Engineer: The nanobody covers a patch of 4a-hydroxytetrahydrobiopterin dehydratase made of helix faces, a strand and nearby loop residues.

The target sequence is: MMQLEKVFSFNNFEEALAFTNKVGRISEAAGHHPAVLTEWGRVSITWWSHKIRGLHHNDFIMAAKTDAIQTL

The starting binder is: QVQLQESGGGLVQAGGSLRLSCAASGSISGIITVDWDRQAPGKQRELVATITIRGRTLYADSVKGRFTISRDNAKNTVYLQMNSLKPEDTAVYYCNALVRKGEDRYRIYWGQGTQVTVSS

Co-folded model of the target and the binder:
Amino acid sequence: MMQLEKVFSFNNFEEALAFTNKVGRISEAAGHHPAVLTEWGRVSITWWSHKIRGLHHNDFIMAAKTDAIQTL
Amino acid sequence: QVQLQESGGGLVQAGGSLRLSCAASGSISGIITVDWDRQAPGKQRELVATITIRGRTLYADSVKGRFTISRDNAKNTVYLQMNSLKPEDTAVYYCNALVRKGEDRYRIYWGQGTQVTVSS
């Protein structure tokens, strides 16, 4: 059970999609990506830990970058 | 409810410098990130830099070492200092802000853009 999940709520689908694109740009710059589910007024982002020992780092780095976007 | 006003664009010689400003007004207490994007003629919009409320920054590889994003909380303004400008930096530069409105409620606001032209 090595998942991090965060849900973001918006006013409509247009904002949710714009946020999804923002996450995409950050993920590309970092060279790592989450699963992103975009719905009307809602974006769910999920990161997984790698199963390889000592390699949970990349998924947690992406979670920290997303956390910096949304938890401040 | 958040208004973003870019300024500081213009014409500059290659090797020169410009500082762009993104002034935020309205319900600004919830801003958690401000990005600078750019779009050159005939190209896709691309991320240039981002800054968070905690001061973390991210830069596109093409501008790293030349551009610096910073924030002046007293003026509610985010700056993009652009040094060693090249003709390929020519674009319309846009700022946008991710704003937290509640526990899990967010909004995104955009400015209208400012033109930067770098002549050779």
């Amino acid at each position: 059970m090595m998942q991090l999940e965060k849900v973001f709520s918006f006013n409509n689908f247009e904002e949710a999609l714009a946020f999804t694109n923002k996450v995409g740009r950050i993920s590309e710059a970092a060279g790592h990506h989450p699963a992103v589910l975009t719905e009307w007024g809602r974006v769910s982002i999920t990161w997984w830990s790698h199963k390889i020992r000592g390699l949970h780092h990349n998924d947690f780095i992406m979670a920290a970058k997303t956390d910096a976007i949304q938890t401040l | 409810q958040v208004q973003l006003q870019e300024s500081g664009g213009g014409l500059v010689q290659a090797g020169g410098s410009l500082r762009l400003s993104c002034a935020a007004s309205g319900s600004i207490s919830g801003i958690i990130t401000v990005d600078w994007d750019r779009q050159a003629p005939g190209k896709q919009r691309e991320l240039v830099a981002t800054i968070t409320i905690r001061g973390r920054t991210l830069y596109a590889d093409s501008v790293k070492g030349r551009f610096t994003i910073s924030r002046d909380n007293a003026k509610n303004t985010v700056y993009l200092q652009m040094n060693s400008l090249k003709p390929e930096d020519t674009a319309v530069y846009y700022c946008n802000a991710l704003v937290r409105k509640g526990e899990d409620r967010y909004r995104i606001y955009w400015g209208q853009g400012t033109q930067v032209t770098v002549s050779s």

Residues are numbered sequentially along each chain, with no antibody scheme. What meets what?

Analyst: The binder's CDR3 pairs backbone to backbone with target Ser9 and covers target Phe8, Phe10 and Phe19. Binder Asp35 and Asp37 face the target's basic pair, Lys22 and Arg25. All structures and outcomes here are computed, and none is measured. Each variant is compared with the template, the best design so far.

Engineer: Take L58K+L98W. Binder Leu58 in CDR2 rests on target Ile26 and Ala29, and Leu98 in CDR3 on Phe19. Is the predicted effect beneficial, detrimental or neutral?

Analyst: Strongly detrimental, with no reliable pose. Lysine may put charge against a nonpolar patch, and tryptophan may be too large, but their effects cannot be separated.

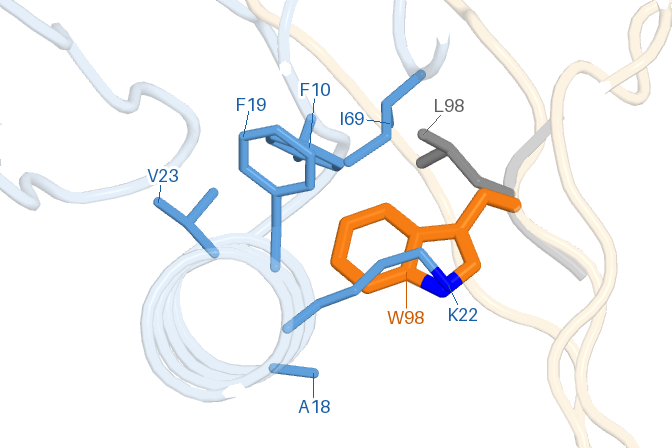
L98W overlaid on the template's pose near target Phe10, Phe19 and Lys22, with the old side chain gray, the new one orange and target residues blue. Throughout, dashed lines are the polar contacts of just the one model drawn; only those that persist from model to model count as bonds in the text.

Engineer: I32W changes a CDR1 residue touching target Leu72. Is this variant expected to bind worse?

Analyst: No, about equally. Tryptophan also touches Leu72, so its extra bulk seems to add little.

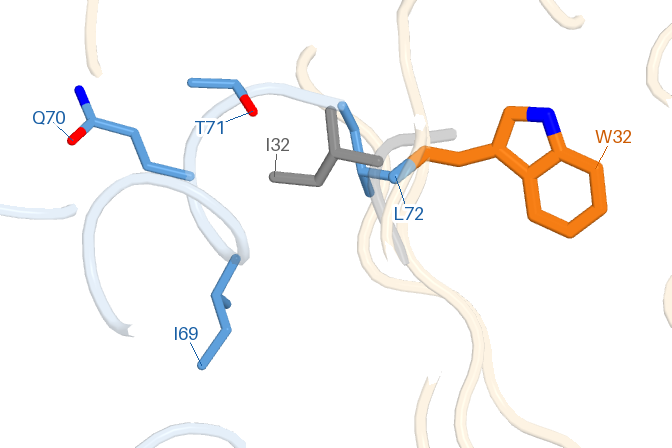
I32W beside target Ile69, Gln70 and Leu72.

Engineer: Is D35Y predicted to be deleterious? Binder Asp35 in CDR1 forms salt bridges with target Lys22 and Arg25.

Analyst: Yes, severely, and the binder's placement becomes uncertain. A neutral ring cannot balance two positive charges, which probably explains the loss.

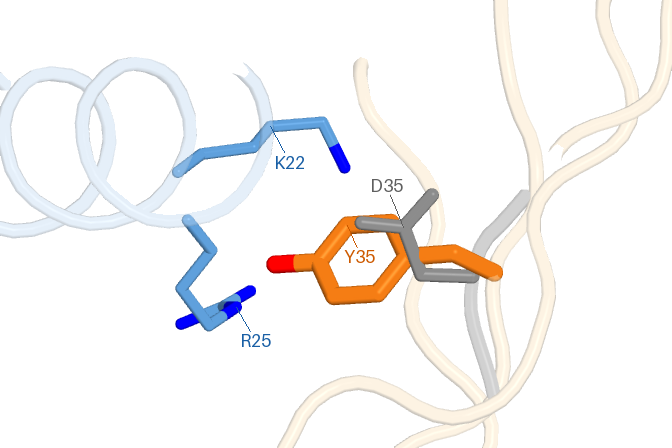
D35Y overlaid on the template's pose by target Lys22 and Arg25.

Engineer: L98T replaces the binder leucine against target Phe19. Does it impair modelled binding?

Analyst: Yes, greatly, and no dependable pose emerges. Threonine is shorter and more polar, so it likely covers the phenylalanine poorly.

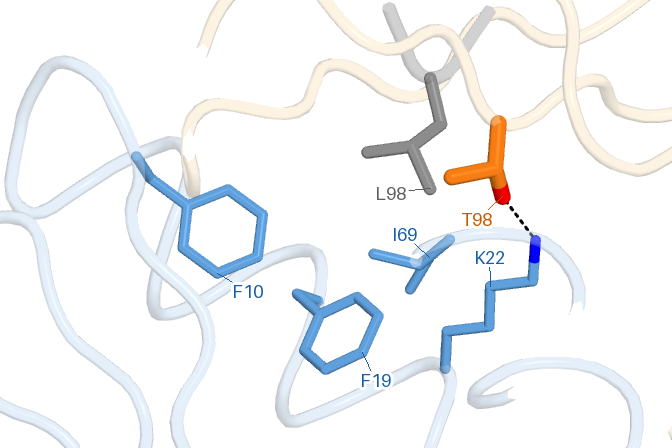
L98T near target Phe10, Phe19 and Ile69.

Engineer: In I32L+N96G, binder Ile32 starts against target Leu72, and Asn96 in CDR3 hydrogen-bonds to Lys22. Which label does the prediction earn?

Analyst: Detrimental, with the pose unresolved. Glycine removes a hydrogen-bonding side chain and may loosen the loop, though neither edit is isolated.

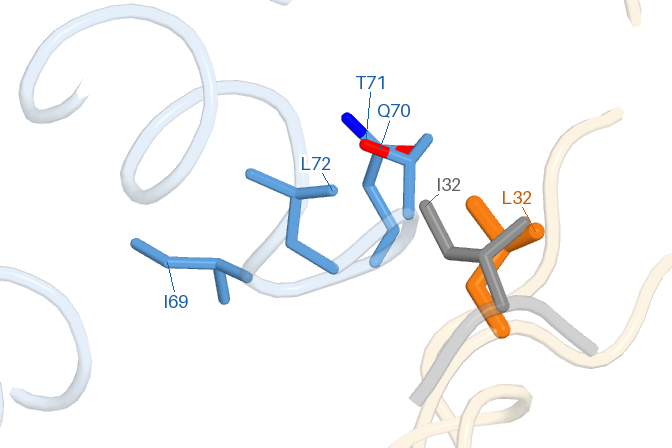
I32L beside target Ile69, Gln70 and Leu72.

Engineer: With L98Y, again at the binder's contact with target Phe19, is predicted binding worse?

Analyst: Yes, worse, though less so than with threonine. The pose is doubtful, but I infer that this site suits leucine's size and nonpolar character better than either replacement.

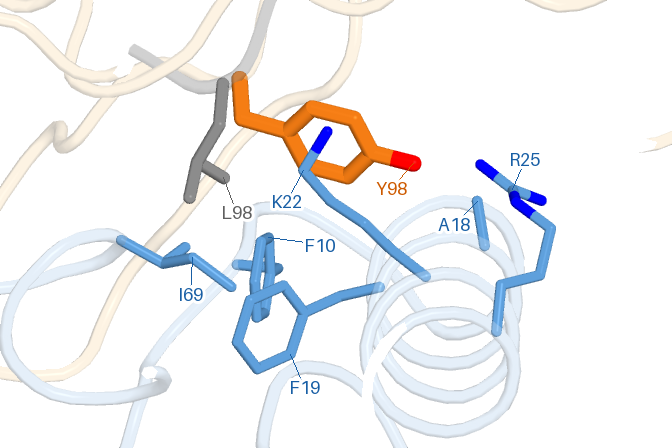
L98Y overlaid on the template's pose near target Phe10, Phe19 and Lys22.

Engineer: Binder Tyr106 in CDR3 lies against target Phe8 and Phe10, and its backbone bonds to Ser9. Is Y106E computed to be deleterious?

Analyst: Yes, highly, leaving no trustworthy arrangement. A carboxylate is probably a poor neighbour for two phenyl rings.

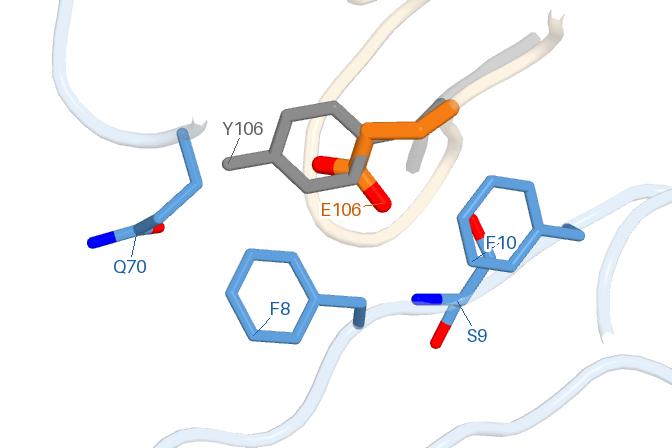
Y106E overlaid on the template's pose by target Phe8, Ser9 and Phe10.

Engineer: R100E+Y106E pairs that edit with one at binder Arg100, a CDR3 residue with no lasting target contact. Does it impair predicted binding?

Analyst: Yes, badly, and the pose is unsettled. Y106E alone causes a large loss, so this says little about position 100.

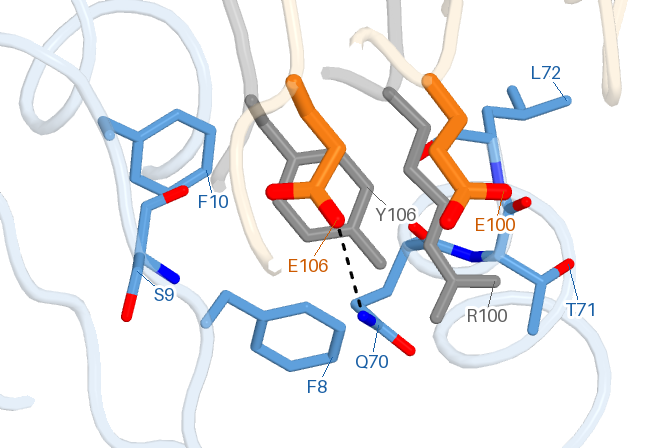
R100E+Y106E with target Phe8, Phe10, Gln70 and Leu72.

Engineer: Y106I puts an aliphatic side chain where the binder's tyrosine meets target Phe8 and Phe10. How would you label the prediction?

Analyst: Very detrimental, without a credible pose. Being hydrophobic is apparently insufficient. Tyrosine's broad, flat ring may matter, and isoleucine lacks it just as glutamate does.

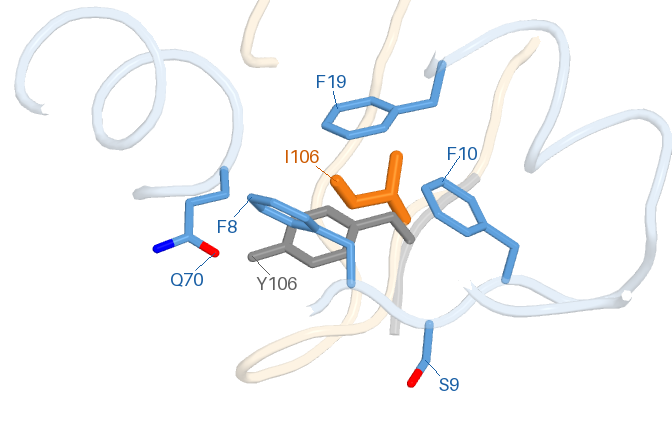
Y106I near target Phe8, Ser9 and Phe10.

Engineer: Binder Arg107 in CDR3 touches target Asn11 and Glu15. Should we expect R107Y to bind worse?

Analyst: Yes, far worse, and its position on the target is unclear. A flexible, positive side chain plausibly suits acidic Glu15 better than a neutral ring.

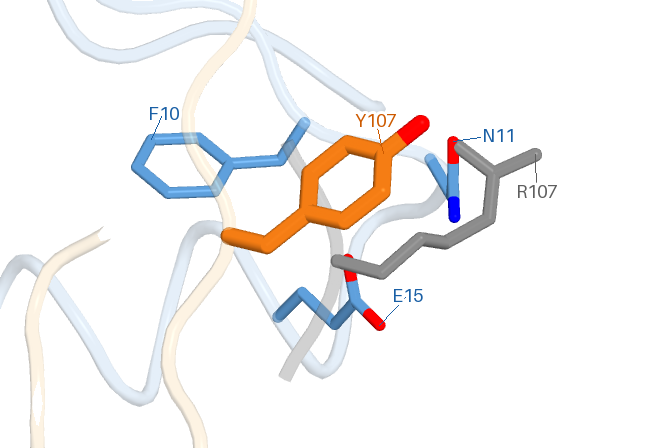
R107Y beside target Phe10, Asn11 and Glu15.

Engineer: Y106R+I108K changes two CDR3 residues: Tyr106, over target Phe8 and Phe10, and Ile108, over Phe10, Ala18 and Phe19. Is it deleterious in the prediction?

Analyst: Yes, markedly, and no pose is convincing. Both edits bring charge to a nonpolar surface near target Lys22, so either could be responsible.

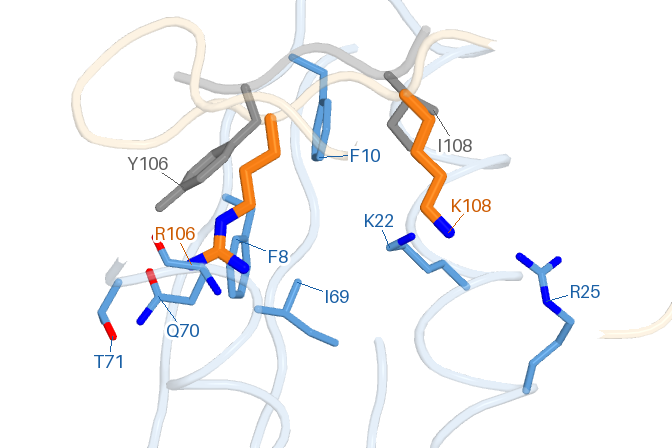
Y106R+I108K overlaid on the template's pose near target Phe8, Phe10 and Lys22.

Engineer: L58S+I108V shortens binder Leu58, on target Ile26 and Ala29, and Ile108, on Phe10, Ala18 and Phe19. Is computed binding impaired?

Analyst: Yes, heavily, with the placement in doubt. Both edits probably give up hydrophobic contact, but I cannot divide the blame.

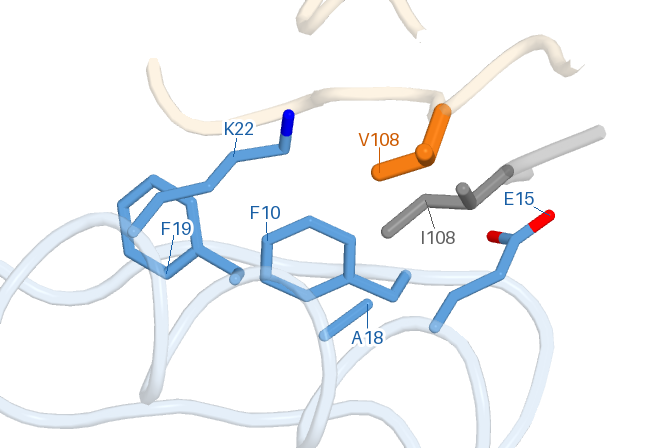
I108V near target Phe10, Ala18 and Phe19.

Engineer: T33W alters a CDR1 threonine that makes no consistent target contact. Is that predicted to be beneficial, detrimental or neutral?

Analyst: Beneficial. Trp33 reaches target Phe19, Lys22, Ile26 and Ile69, so its large ring seems to cover nonpolar surface that threonine leaves unused. This variant becomes the template.

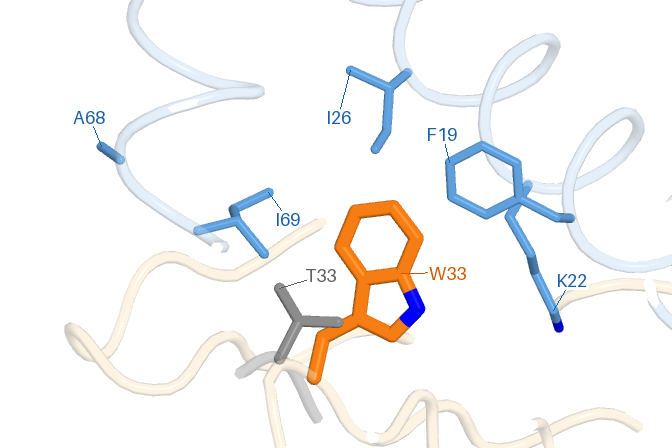
T33W among target Phe19, Lys22, Ile26 and Ile69.

Engineer: In this template, binder Ile108 touches target Phe10, Ala18 and Phe19, with a backbone hydrogen bond to Glu15. Is I108M expected to bind worse?

Analyst: Yes, worse. Methionine keeps Ala18 and Phe19 but loses Phe10 and the hydrogen bond. Isoleucine's compact, branched shape likely fits better.

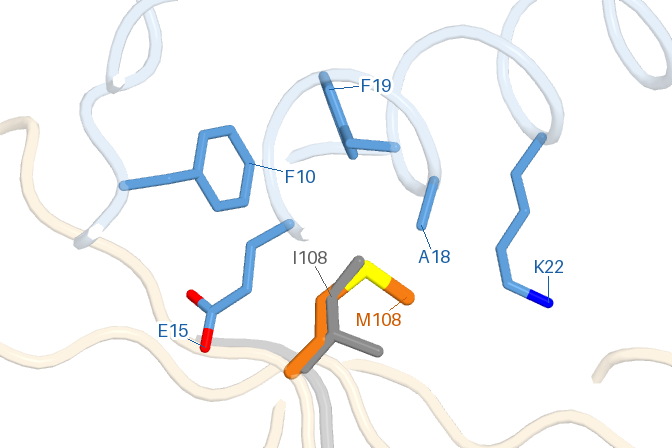
I108M near target Phe10, Glu15, Ala18 and Phe19.

Engineer: Y106F+I108M makes that same edit and removes the hydroxyl from binder Tyr106, which meets target Phe8, Ser9 and Phe10. Is the modelled effect deleterious?

Analyst: Yes, deleterious, and the pose is ambiguous. I108M is already unfavorable alone, so whether the hydroxyl matters remains open.

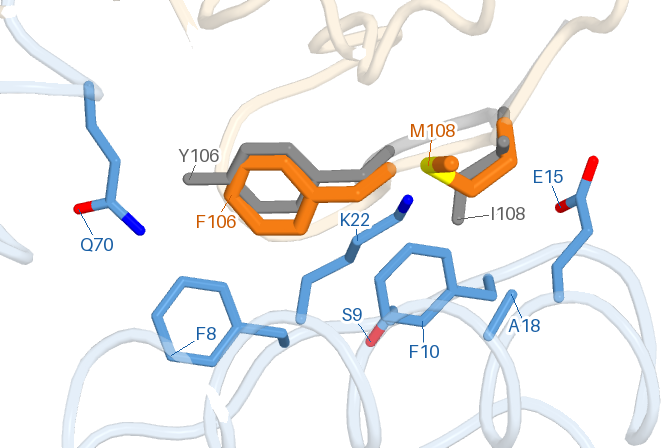
Y106F+I108M overlaid on the template's pose by target Phe8, Phe10 and Ala18.

Engineer: Consider I32S+D104N. Binder Ile32 now touches target Ile69, and Asp104 in CDR3 pairs its backbone with Ser9. Does this impair predicted binding?

Analyst: No, it improves it greatly, and this variant becomes the template. Ser32 has no stable contact, while Asn104 keeps the backbone pairing. The binder shifts: Trp33 gains contact with target Val23 and a hydrogen bond to Lys22 involving the backbone. Asp35 gains a salt bridge to Arg25, while Asp37 loses one to Lys22. A smaller residue at 32 or the loss of charge at 104 may allow closer seating, but neither can take the credit alone.

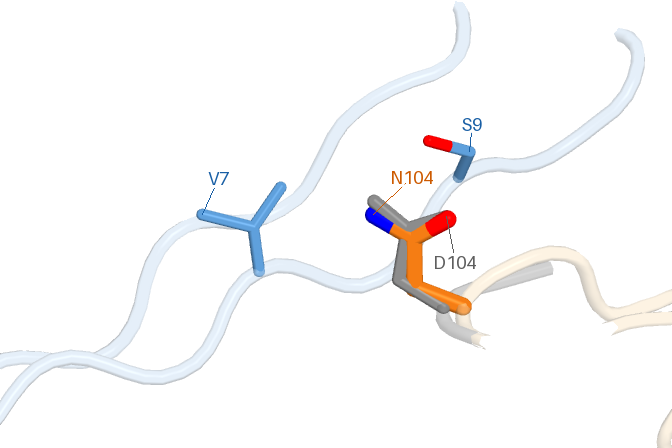
D104N beside target Val7 and Ser9.

Engineer: Binder Arg54 in CDR2 lies against target Leu72, and their backbones hydrogen-bond. What is the predicted label for R54D?

Analyst: Strongly detrimental. Asp54 holds no regular contact, and the pose moves. Binder Leu47 picks up target Ile26 and Leu58 picks up Ala30, but Trp33 loses Val23, Leu72 and its hydrogen bond to Lys22. A short acid may be unable to lie along Leu72 as arginine does, and could be repelled by the target's C-terminal carboxylate there.

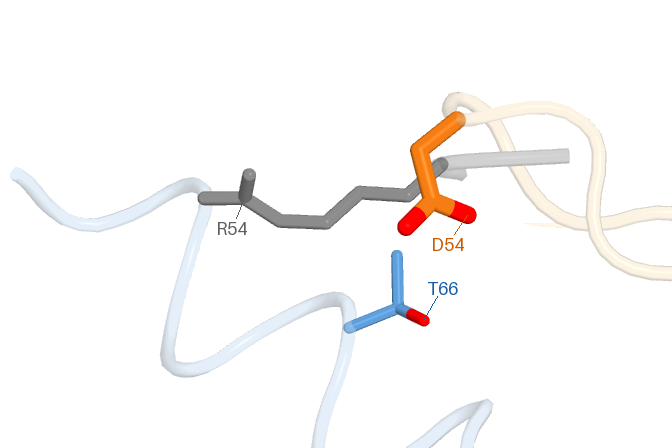
R54D near target Thr66, with the template overlaid on the variant's pose.

Engineer: Which design comes out best overall?

Analyst: The one carrying I32S+T33W+D104N. It is predicted to bind far better than the starting design, with moderate confidence in its interface.

Its sequence is: QVQLQESGGGLVQAGGSLRLSCAASGSISGISWVDWDRQAPGKQRELVATITIRGRTLYADSVKGRFTISRDNAKNTVYLQMNSLKPEDTAVYYCNALVRKGENRYRIYWGQGTQVTVSS

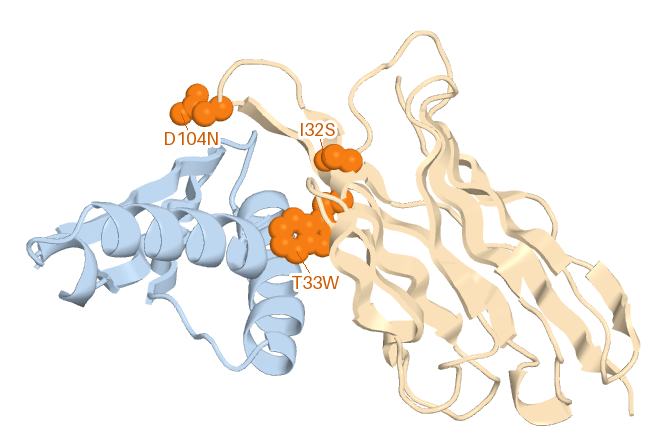
The final complex, with the target pale blue, the binder pale orange and side chains that differ from the start as orange spheres.

Engineer: What does this target want from a binder?

Analyst: The predictions favor well-fitted hydrophobic side chains: binder Trp33 across target Phe19, Val23 and Ile26, Leu98 and Ile108 around Phe10 and Phe19, and Tyr106 over Phe8 and Phe10. They also favor complementary charges, with binder Asp35 at target Lys22 and Arg25, and Arg107 at Glu15. Binder Arg54 holds target Leu72, while the backbone at 104 and 106 pairs with Ser9. Ser32 and Asn104 are supported only together, and the case for keeping Leu58 and Asn96 rests on combined edits.

The predictions argue against putting charge on the phenylalanine patch, replacing the ring at 106 with a nonaromatic side chain, substituting smaller polar or larger aromatic residues at 98, removing the charge at 35 or 107, and placing an acid at 54.